# Designing a minibinder against a bacterial UDP-glucose/GDP-mannose dehydrogenase domain

The target was a bacterial UDP-glucose/GDP-mannose dehydrogenase C-terminal domain-containing protein, of which the sequence used may represent a single domain.

Target sequence: MPRHVIGLIQDGLNEYEKAIKGSKILIIGVAYKPDIDDIRESPALDIIGLLKRKGADVVYHDPYIPQLIVEETFEMECVIDLNGAVSDADCVVIVTNHSNYDYEAILAASKCIVDTRNALGQLGRNNPKVFRL

The starting design was a helical minibinder of 92 residues: NRYIRKLERFIRRFKRARGNREEQMRILKELRRELKEMIEAMGLHDNVEAQMLLGYIKFARRSKMSEERFERFIRKLIAAIEQFIRFLRRNQ

Predicted structure:
Amino acid sequence: MPRHVIGLIQDGLNEYEKAIKGSKILIIGVAYKPDIDDIRESPALDIIGLLKRKGADVVYHDPYIPQLIVEETFEMECVIDLNGAVSDADCVVIVTNHSNYDYEAILAASKCIVDTRNALGQLGRNNPKVFRL
Amino acid sequence: NRYIRKLERFIRRFKRARGNREEQMRILKELRRELKEMIEAMGLHDNVEAQMLLGYIKFARRSKMSEERFERFIRKLIAAIEQFIRFLRRNQ
């Protein structure tokens, strides 16, 4: 799954002539499951690790996970200003579909968005910004 | 809005307590209590900003941090309080 997500991110960035290296990538949702504060075995950790090794500038937001550590070396803290981070990102990646996110607003502010959970539902249909699993 | 004034007061208290971890932990405990009351009164259990604040408080109470990491953490918490205040202002 994480490698397929990287492929979708590459596809999305390619539409804007950008490489993963040097791109700003926002991960939305890093908890293992929606609406919980458990990160153990979350695919987000693998995705972040792969992106960092490819030279991306990775940030994340998750209201239940204030901090995380990737590969026992990379400490990261949840971004505070979600709306600013979405607007600033070259690619937004939804990994955990928490129910309290405003997905319409996130989609509207995104340049390109990878949806791994069908969090966007109908909002993502026939939308050129949206790259789905 | 009296909840906004309370939250702004917490921000000032955290800033005055800079470098005083014991006092900042006392303020966190009070903030948790007040925040839970605010969430119940306003029906905000699913609000992203409120949940983030609760998460920060939970993390601070359960984690061992160096003094440097704790000060950085408190600055992040203040920013999270400011985000919640912005939400409350939008929904006055």

The target's site consisted of loops and short stretches of strand. It offered nonpolar surface at Pro63, Tyr64, Pro66 and Ile80, with acidic residues such as Asp37 and Glu77 nearby, and the binder met it with helices 3 and 4. Each design below made one or two substitutions in the best binder so far and was compared with it. All structures and binding effects described here were computed, and none was measured.

## Design 1: Met52 to Glu and Gln83 to Ser

With Met52 to Glu and Gln83 to Ser, the binder was predicted to bind far less avidly. Met52, in helix 3, had rested against the target's Pro63 and Ile80, while Gln83, in helix 4, had reached its Ile80 and Asp81. The new complex could not be modelled reliably. Burying a carboxylate against nonpolar surface was a plausible cause, although shortening residue 83 may have contributed. The starting design was retained.

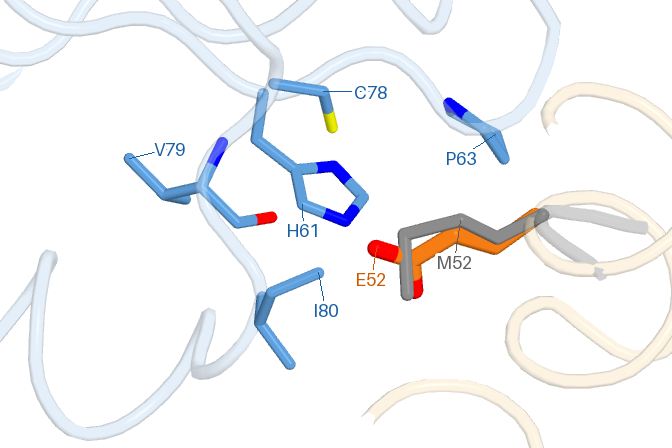
Met52 to Glu near the target's Pro63 and Ile80, with the old side chain in gray, the new one in orange and target residues in blue. Here and below, any dashes link polar atoms that lie close in one sampled model; the discussion ignores those that don't recur across predictions.

## Design 2: Asp46 to Asn and Met52 to Leu

Taken together, Asp46 to Asn and Met52 to Leu appeared to favor binding in the prediction. Loop residue 46 only grazed the target's Asn100 in either form. Leu52 kept methionine's contacts with the target's Pro63 and Ile80, added Cys78, and formed a main-chain hydrogen bond with the backbone of Pro63. Branched leucine may have seated the helix more snugly, but removing a negative charge near an acidic site could also have helped. This became the best design so far.

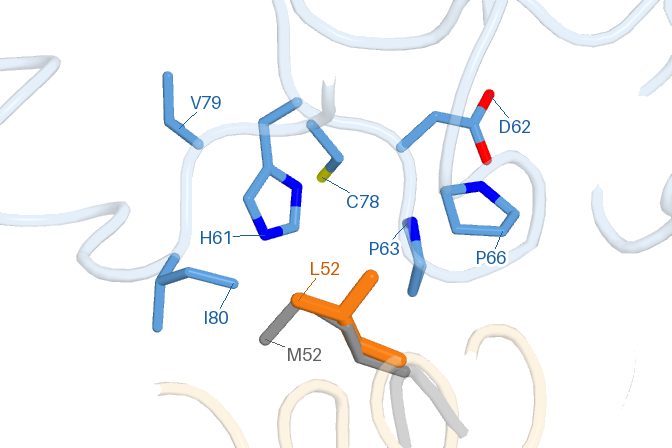
Met52 to Leu among the target's Pro63, Cys78 and Ile80.

## Design 3: Val48 to Pro

Val48 to Pro was computed to compromise binding. In helix 3, valine had lain against the target's Asn100. Proline kept that contact and added the target's Pro63, while the binder's Leu52 gained Pro66, so lost contacts did not explain the result. Proline's constrained backbone may have suited this part of the helix poorly. Valine stayed.

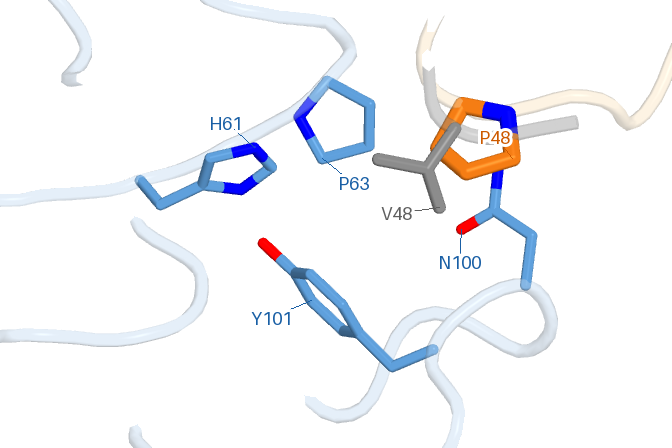
Val48 to Pro beside the target's Pro63 and Asn100.

## Design 4: Val48 to Thr and Gln83 to Val

Applied to this binder, Val48 to Thr and Gln83 to Val were predicted to be detrimental. Thr48 touched the target's Pro63 as well as Asn100, Val83 met Ile80 as glutamine had, and the binder's Ala80 also reached that isoleucine. The contacts again gave no clear explanation. A partly buried threonine hydroxyl or valine's low helix propensity might have been costly, and the pair was discarded.

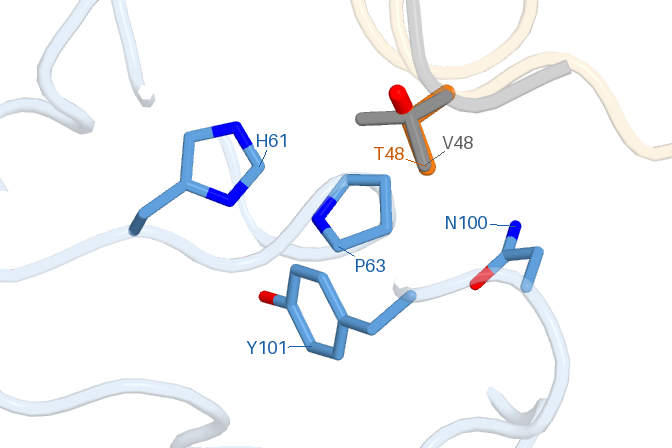
Val48 to Thr near the target's Pro63, Asn100 and Tyr101.

## Design 5: Leu52 to Val and Gly55 to Phe

With Leu52 to Val and Gly55 to Phe, the binder was expected to bind much more weakly. Leu52 had been nestled among the target's Pro63, Cys78 and Ile80, and Gly55, one helical turn along, had skimmed Pro66. No dependable binding arrangement emerged for the variant. A phenyl ring may have found too little room where glycine had been, while valine shortened a central side chain. Neither was kept.

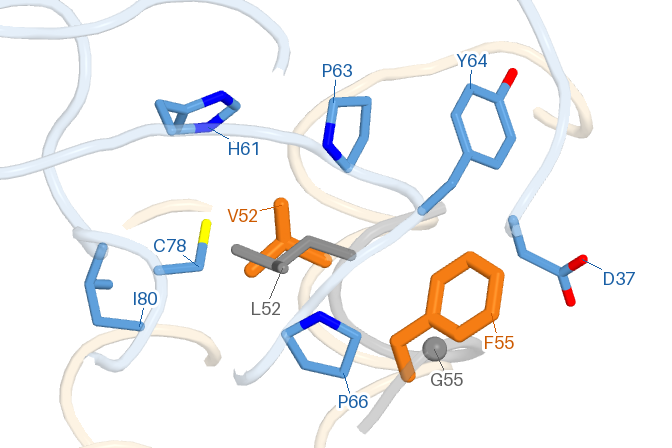
Leu52 to Val and Gly55 to Phe facing the target's Pro63, Tyr64, Pro66 and Ile80.

## Design 6: Leu52 to Trp

Taken on its own, Leu52 to Trp strongly disfavored predicted binding. Leucine's snug fit against the target's Pro63, Cys78 and Ile80 gave way to a complex too uncertain to interpret. Since tryptophan is also hydrophobic, its size and rigid shape were the likely problem. Leucine remained.

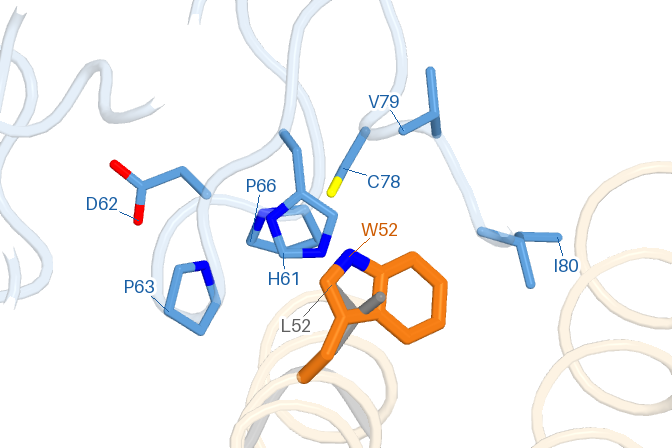
Leu52 to Trp among the target's Pro63, Cys78 and Ile80.

## Design 7: Tyr56 to Trp and Arg72 to Gln

Tyr56 to Trp and Arg72 to Gln appeared neutral in the calculation. Tyr56, in helix 3, had touched the target's Pro66 and Ile80 and hydrogen-bonded to the backbone of Cys78. Tryptophan lost that bond but extended its packing to Glu77. In helix 4, Gln72 gave up arginine's salt bridge to the target's Glu75. The wider ring may have offset the losses, or those bonds may have mattered little. The best design so far was unchanged.

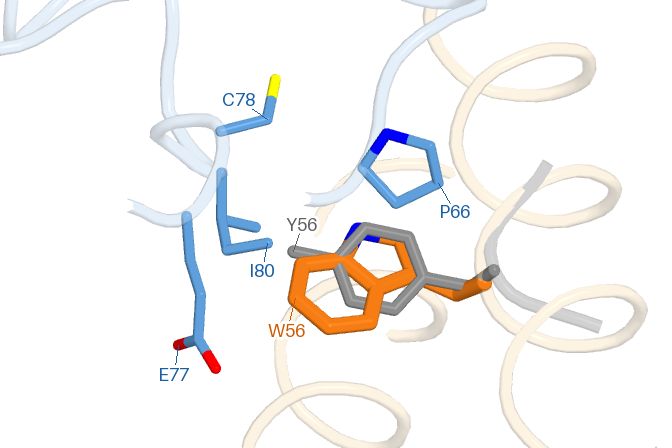
Tyr56 to Trp beside the target's Pro66, Glu77, Cys78 and Ile80.

## Design 8: Asn46 to Gln

Applied to this binder, Asn46 to Gln was predicted to be neutral for binding. Asparagine had only brushed the target's Asn100, whereas Gln46 made a hydrogen bond to it involving the backbone. Such a bond from a loop may simply replace one to water, yielding little net gain. Asn46 was retained.

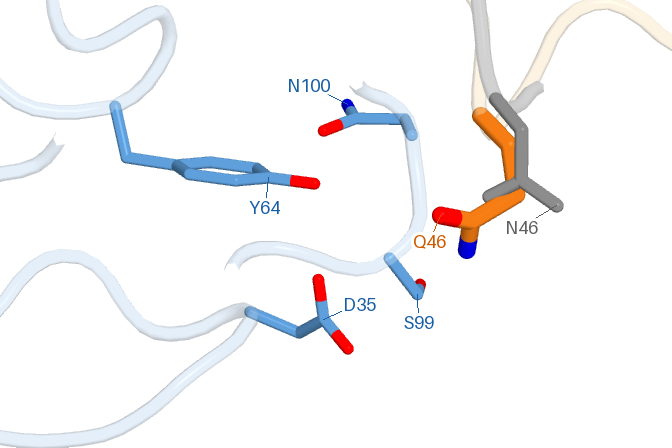
Asn46 to Gln near the target's Ser99 and Asn100.

## Design 9: Tyr56 to Phe and Lys76 to His

With Tyr56 to Phe and Lys76 to His, the modelled binder bound more avidly. Phe56 preserved the contacts with the target's Pro66 and Ile80 but lacked the hydroxyl that had bonded to the Cys78 backbone. His76, in helix 4, took over that bond while keeping lysine's contacts with Glu77 and Ile80. The binder's Arg62 also gained a salt bridge to the target's Asp37, and its Ala79 drew away from Ile80.

The compact imidazole may have been a better partner for the target's backbone, although neither substitution was tested alone. Both were carried forward.

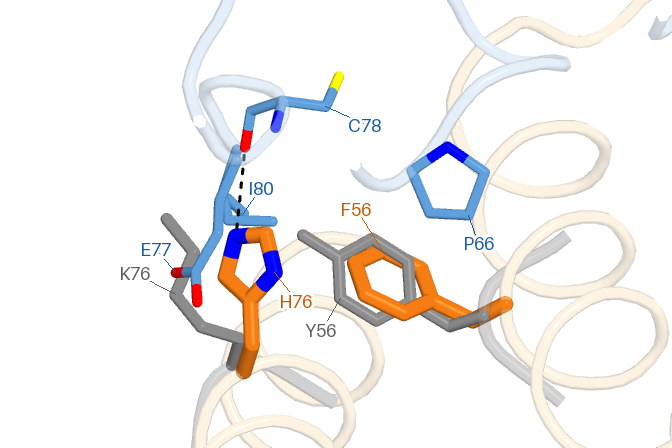
Lys76 to His and Tyr56 to Phe around the target's Pro66, Glu77, Cys78 and Ile80.

## Design 10: Arg62 to Phe and Arg72 to Lys

Taken together, Arg62 to Phe and Arg72 to Lys appeared to disfavor binding in the model. Phe62, in helix 3, lost the salt bridge to the target's Asp37. Arg72 had paired with the target's Glu75 and Glu77, but lysine scarcely reached Glu77. The binder's His76 also lost its hold on Cys78 and Ile80, although Leu52 and Ala79 regained Ile80 and Asn46 bonded to Asn100. Weaker charge pairing on both flanks probably outweighed these gains, and both arginines stayed.

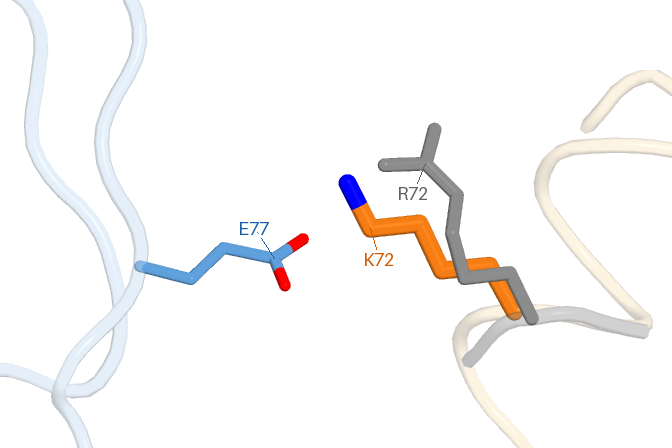
Arg72 to Lys near the target's Glu77, with the old binder laid onto the new pose.

## Design 11: Gln51 to Met

Gln51 to Met was computed to be neutral. This helix 3 glutamine had lightly touched the target's Pro63, Tyr64 and Asn100, whereas methionine settled against Tyr64, a reasonable partner for its thioether. Elsewhere, the binder's Ala79 regained Ile80 and its Arg62 lost Asp37. The changes may have cancelled, and the substitution was not adopted.

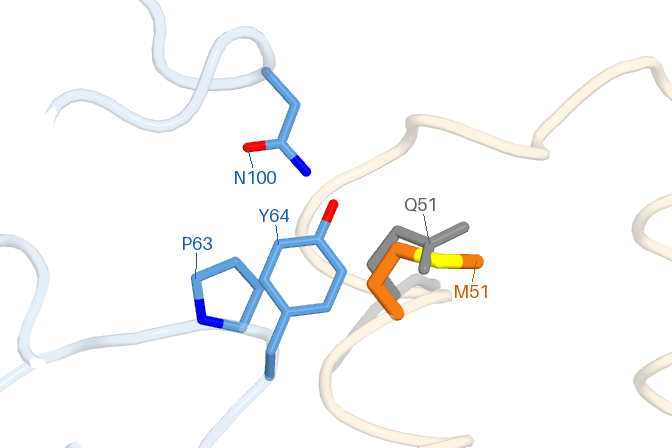
Gln51 to Met beside the target's Pro63, Tyr64 and Asn100.

## Design 12: Phe56 to Lys and Lys58 to Met

Applied to this binder, Phe56 to Lys and Lys58 to Met were predicted to harm binding. Lys56 traded ring contacts with the target's Pro66 and Ile80 for a salt bridge to Glu77, and Met58 lost lysine's bridge to Asp37. The binder's Phe59 also left Pro66, Arg62 left Asp37, and His76 lost its bond to Cys78, though Asn46 bonded to Asn100. The new polar contacts apparently could not compensate for uncovering Pro66 and releasing Asp37. Both substitutions were dropped.

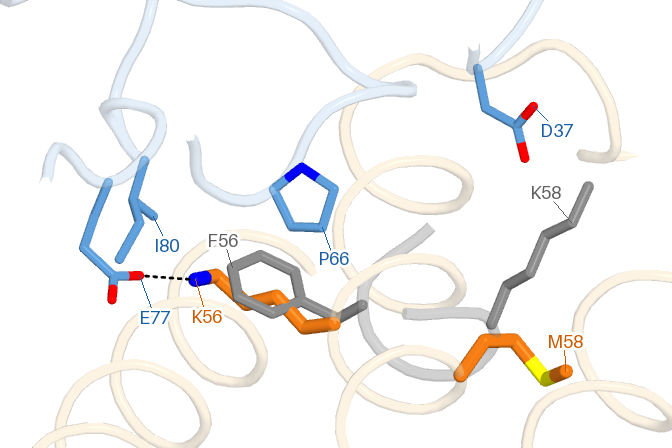
Phe56 to Lys and Lys58 to Met near the target's Asp37, Pro66, Glu77 and Ile80.

## Design 13: Leu52 to Ala

With Leu52 to Ala, the binder was expected to bind less avidly. Leucine had spanned the target's Pro63 and Cys78, but alanine reached only Pro63, and the binder's Phe56 picked up Cys78. Alanine probably underfilled a space that tryptophan had overfilled, so leucine was kept.

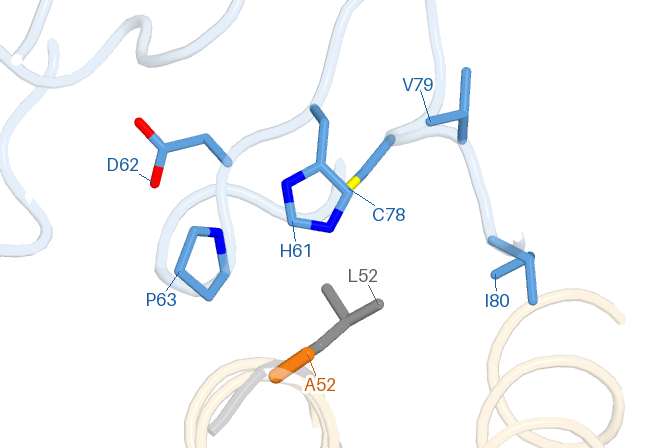
Leu52 to Ala facing the target's Pro63, Cys78 and Ile80.

## Design 14: Phe14 to Leu and Phe73 to Met

Taken together, Phe14 to Leu and Phe73 to Met appeared binding-neutral in the prediction. Residue 14, in helix 1, stayed clear of the target, and residue 73, in helix 4, lost only a glancing contact with the target's Gln67. The binder's Leu52 and Ala79 gained Ile80, while its Arg62 and His76 lost their bonds to Asp37 and Cys78. These conservative replacements outside the main interface offered no advantage and were set aside.

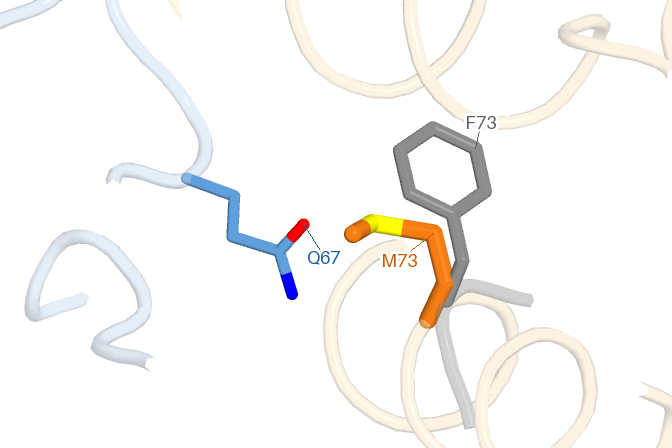
Phe73 to Met near the target's Gln67.

## Design 15: Phe56 to His

Phe56 to His was computed to boost binding. Histidine kept the contact with the target's Pro66 but relinquished Ile80, while the binder's Ala79 gained Ile80 and its Gln51 gained Pro63. The contacts did not fully explain the benefit. A smaller, more polar ring may have covered the proline while better suiting the nearby acidic surface. This became the best design so far.

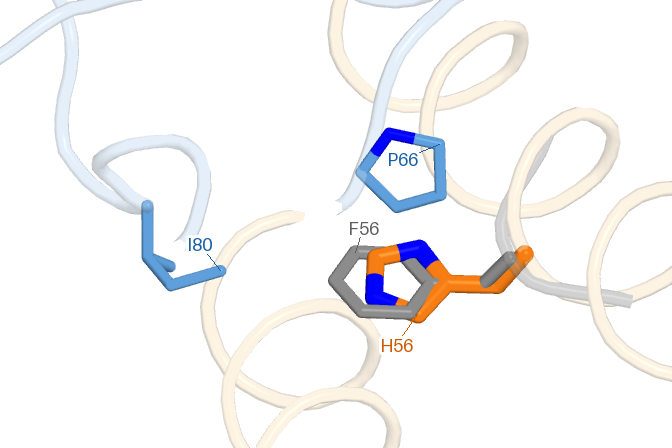
Phe56 to His beside the target's Pro66 and Ile80.

## Design 16: Asn46 to Gln and Ala79 to Val

Applied to this binder, Asn46 to Gln and Ala79 to Val were predicted to be detrimental. Residue 46 exchanged its faint contact with the target's Asn100 for a hydrogen bond to Ser99, and residue 79, in helix 4, stayed against the target's Ile80. The binder's Leu52 and His76 lost their packing with Cys78 and Gln51 lost Pro63, while Val48, Leu52 and Phe73 found other contacts. Because Gln46 had been neutral in an earlier background, valine's extra bulk was the likelier cause. Neither was kept.

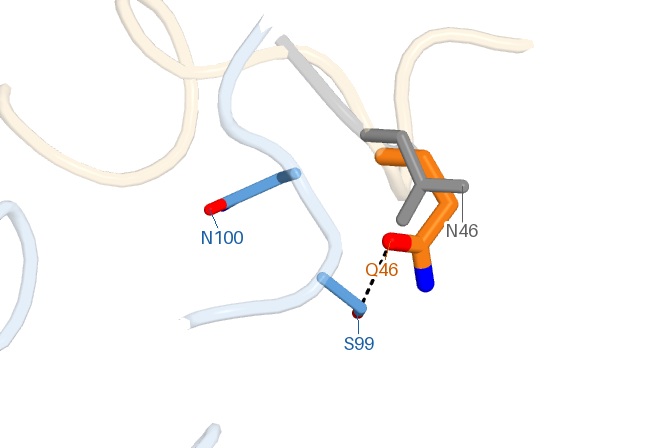
Asn46 to Gln near the target's Ser99 and Asn100.

## Design 17: Leu52 to Phe and Arg62 to Glu

With Leu52 to Phe and Arg62 to Glu, predicted binding was far weaker. Phe52 retained the target's Pro63 and Cys78 and added Ile80, and the binder's Val48 replaced Gln51 against Pro63. Glu62 lost the salt bridge to the target's Asp37 and put a like charge in its vicinity. Repulsion there, crowding by the ring, or both could have been responsible. The pair was rejected.

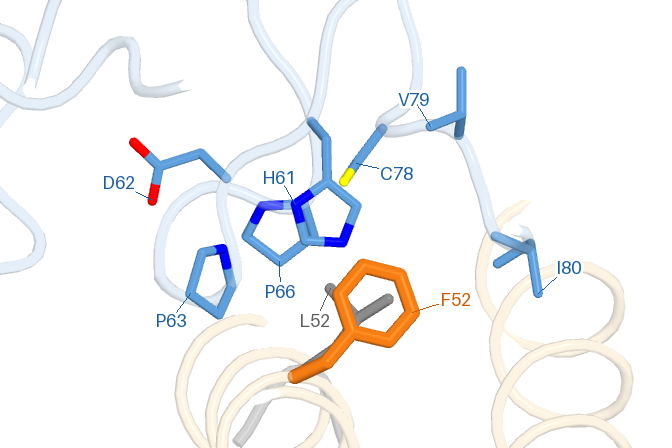
Leu52 to Phe among the target's Pro63, Cys78 and Ile80.

## Design 18: Asn46 to Asp and Leu52 to Val

Taken together, Asn46 to Asp and Leu52 to Val appeared to disfavor modelled binding. Asp46 still only grazed the target's Asn100. Val52 kept Pro63 but fell short of Cys78, the binder's His76 lost its packing with Cys78, and its Gln51 left Pro63 and Tyr64. As with alanine, a short side chain at 52 seemed to loosen the interface, though the restored negative charge may have contributed. The best design so far stood.

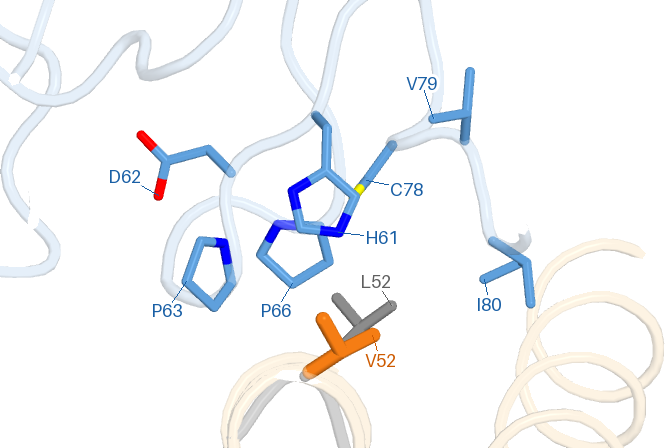
Leu52 to Val facing the target's Pro63, Cys78 and Ile80.

## Design 19: Gly55 to Ala and Arg69 to Lys

Gly55 to Ala and Arg69 to Lys were computed to boost binding. Glycine had merely skimmed the target's Pro63 and Pro66, whereas alanine's methyl group fitted against Tyr64 and Pro66. In helix 4, Lys69 replaced arginine's hydrogen bond to the target's Gln67 with a salt bridge to Glu75. The binder's Leu52 recovered its backbone bond with Pro63, while Gln51 lost contact with that proline. Filling a small gap, steadying the helix and adding an ion pair could each have helped. Both substitutions were kept.

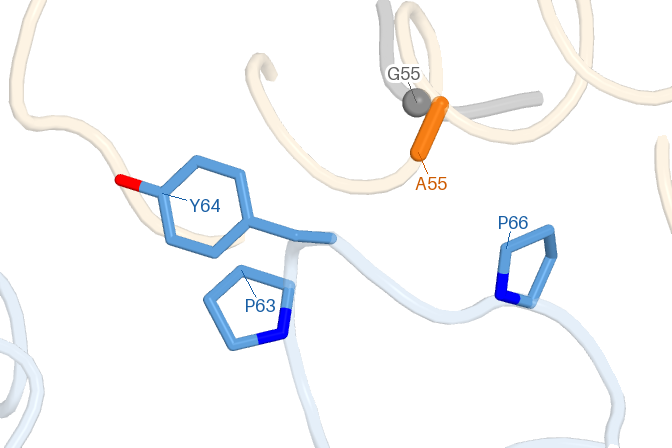
Gly55 to Ala against the target's Pro63, Tyr64 and Pro66.

## What this target wants from a binder

Design 19 was the best overall, with a confidently modelled interface and predicted binding far better than the start. It carried Asp46 to Asn, Met52 to Leu, Gly55 to Ala, Tyr56 to His, Arg69 to Lys and Lys76 to His.

Final sequence: NRYIRKLERFIRRFKRARGNREEQMRILKELRRELKEMIEAMGLHNNVEAQLLLAHIKFARRSKMSEEKFERFIRHLIAAIEQFIRFLRRNQ

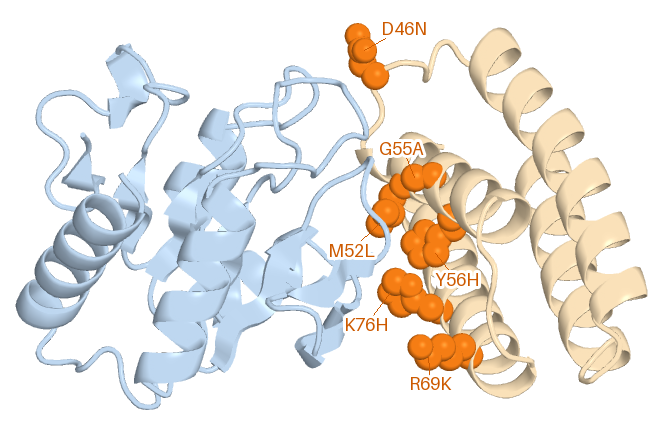
The whole final complex, with the target in pale blue, the binder in pale orange and side chains that differ from the start as orange spheres.

The predictions favored a closely fitted center on the binder's helix 3. Position 52 needed a medium-sized aliphatic side chain, best supplied by leucine, against the target's Pro63, Pro66 and Cys78. Small Ala55 suited the target's Tyr64 and Pro66, and the rings of His56 and Phe59 covered Pro66, with histidine preferred over phenylalanine at 56. The binder's Val48 lay against the target's Asn100 and Tyr101.

On helix 4, the favored designs used His76 to bond to the target's Cys78 backbone, with Ala79 and Gln83 beside its Ile80. Around the rim they placed positive charge, pairing the binder's Lys58 with Asp37, Lys69 with Glu75, and Arg72 with Glu75 and Glu77.

The predictions argued most directly against tryptophan or alanine at binder position 52 and proline at 48. Paired substitutions also cautioned against glutamate, valine or phenylalanine at 52, bulk at 55 or 79, and removing or reversing the positive charges facing the target's Asp37. Additional contacts did not by themselves improve predicted binding, which seemed to depend more on side chains of the right size and charge.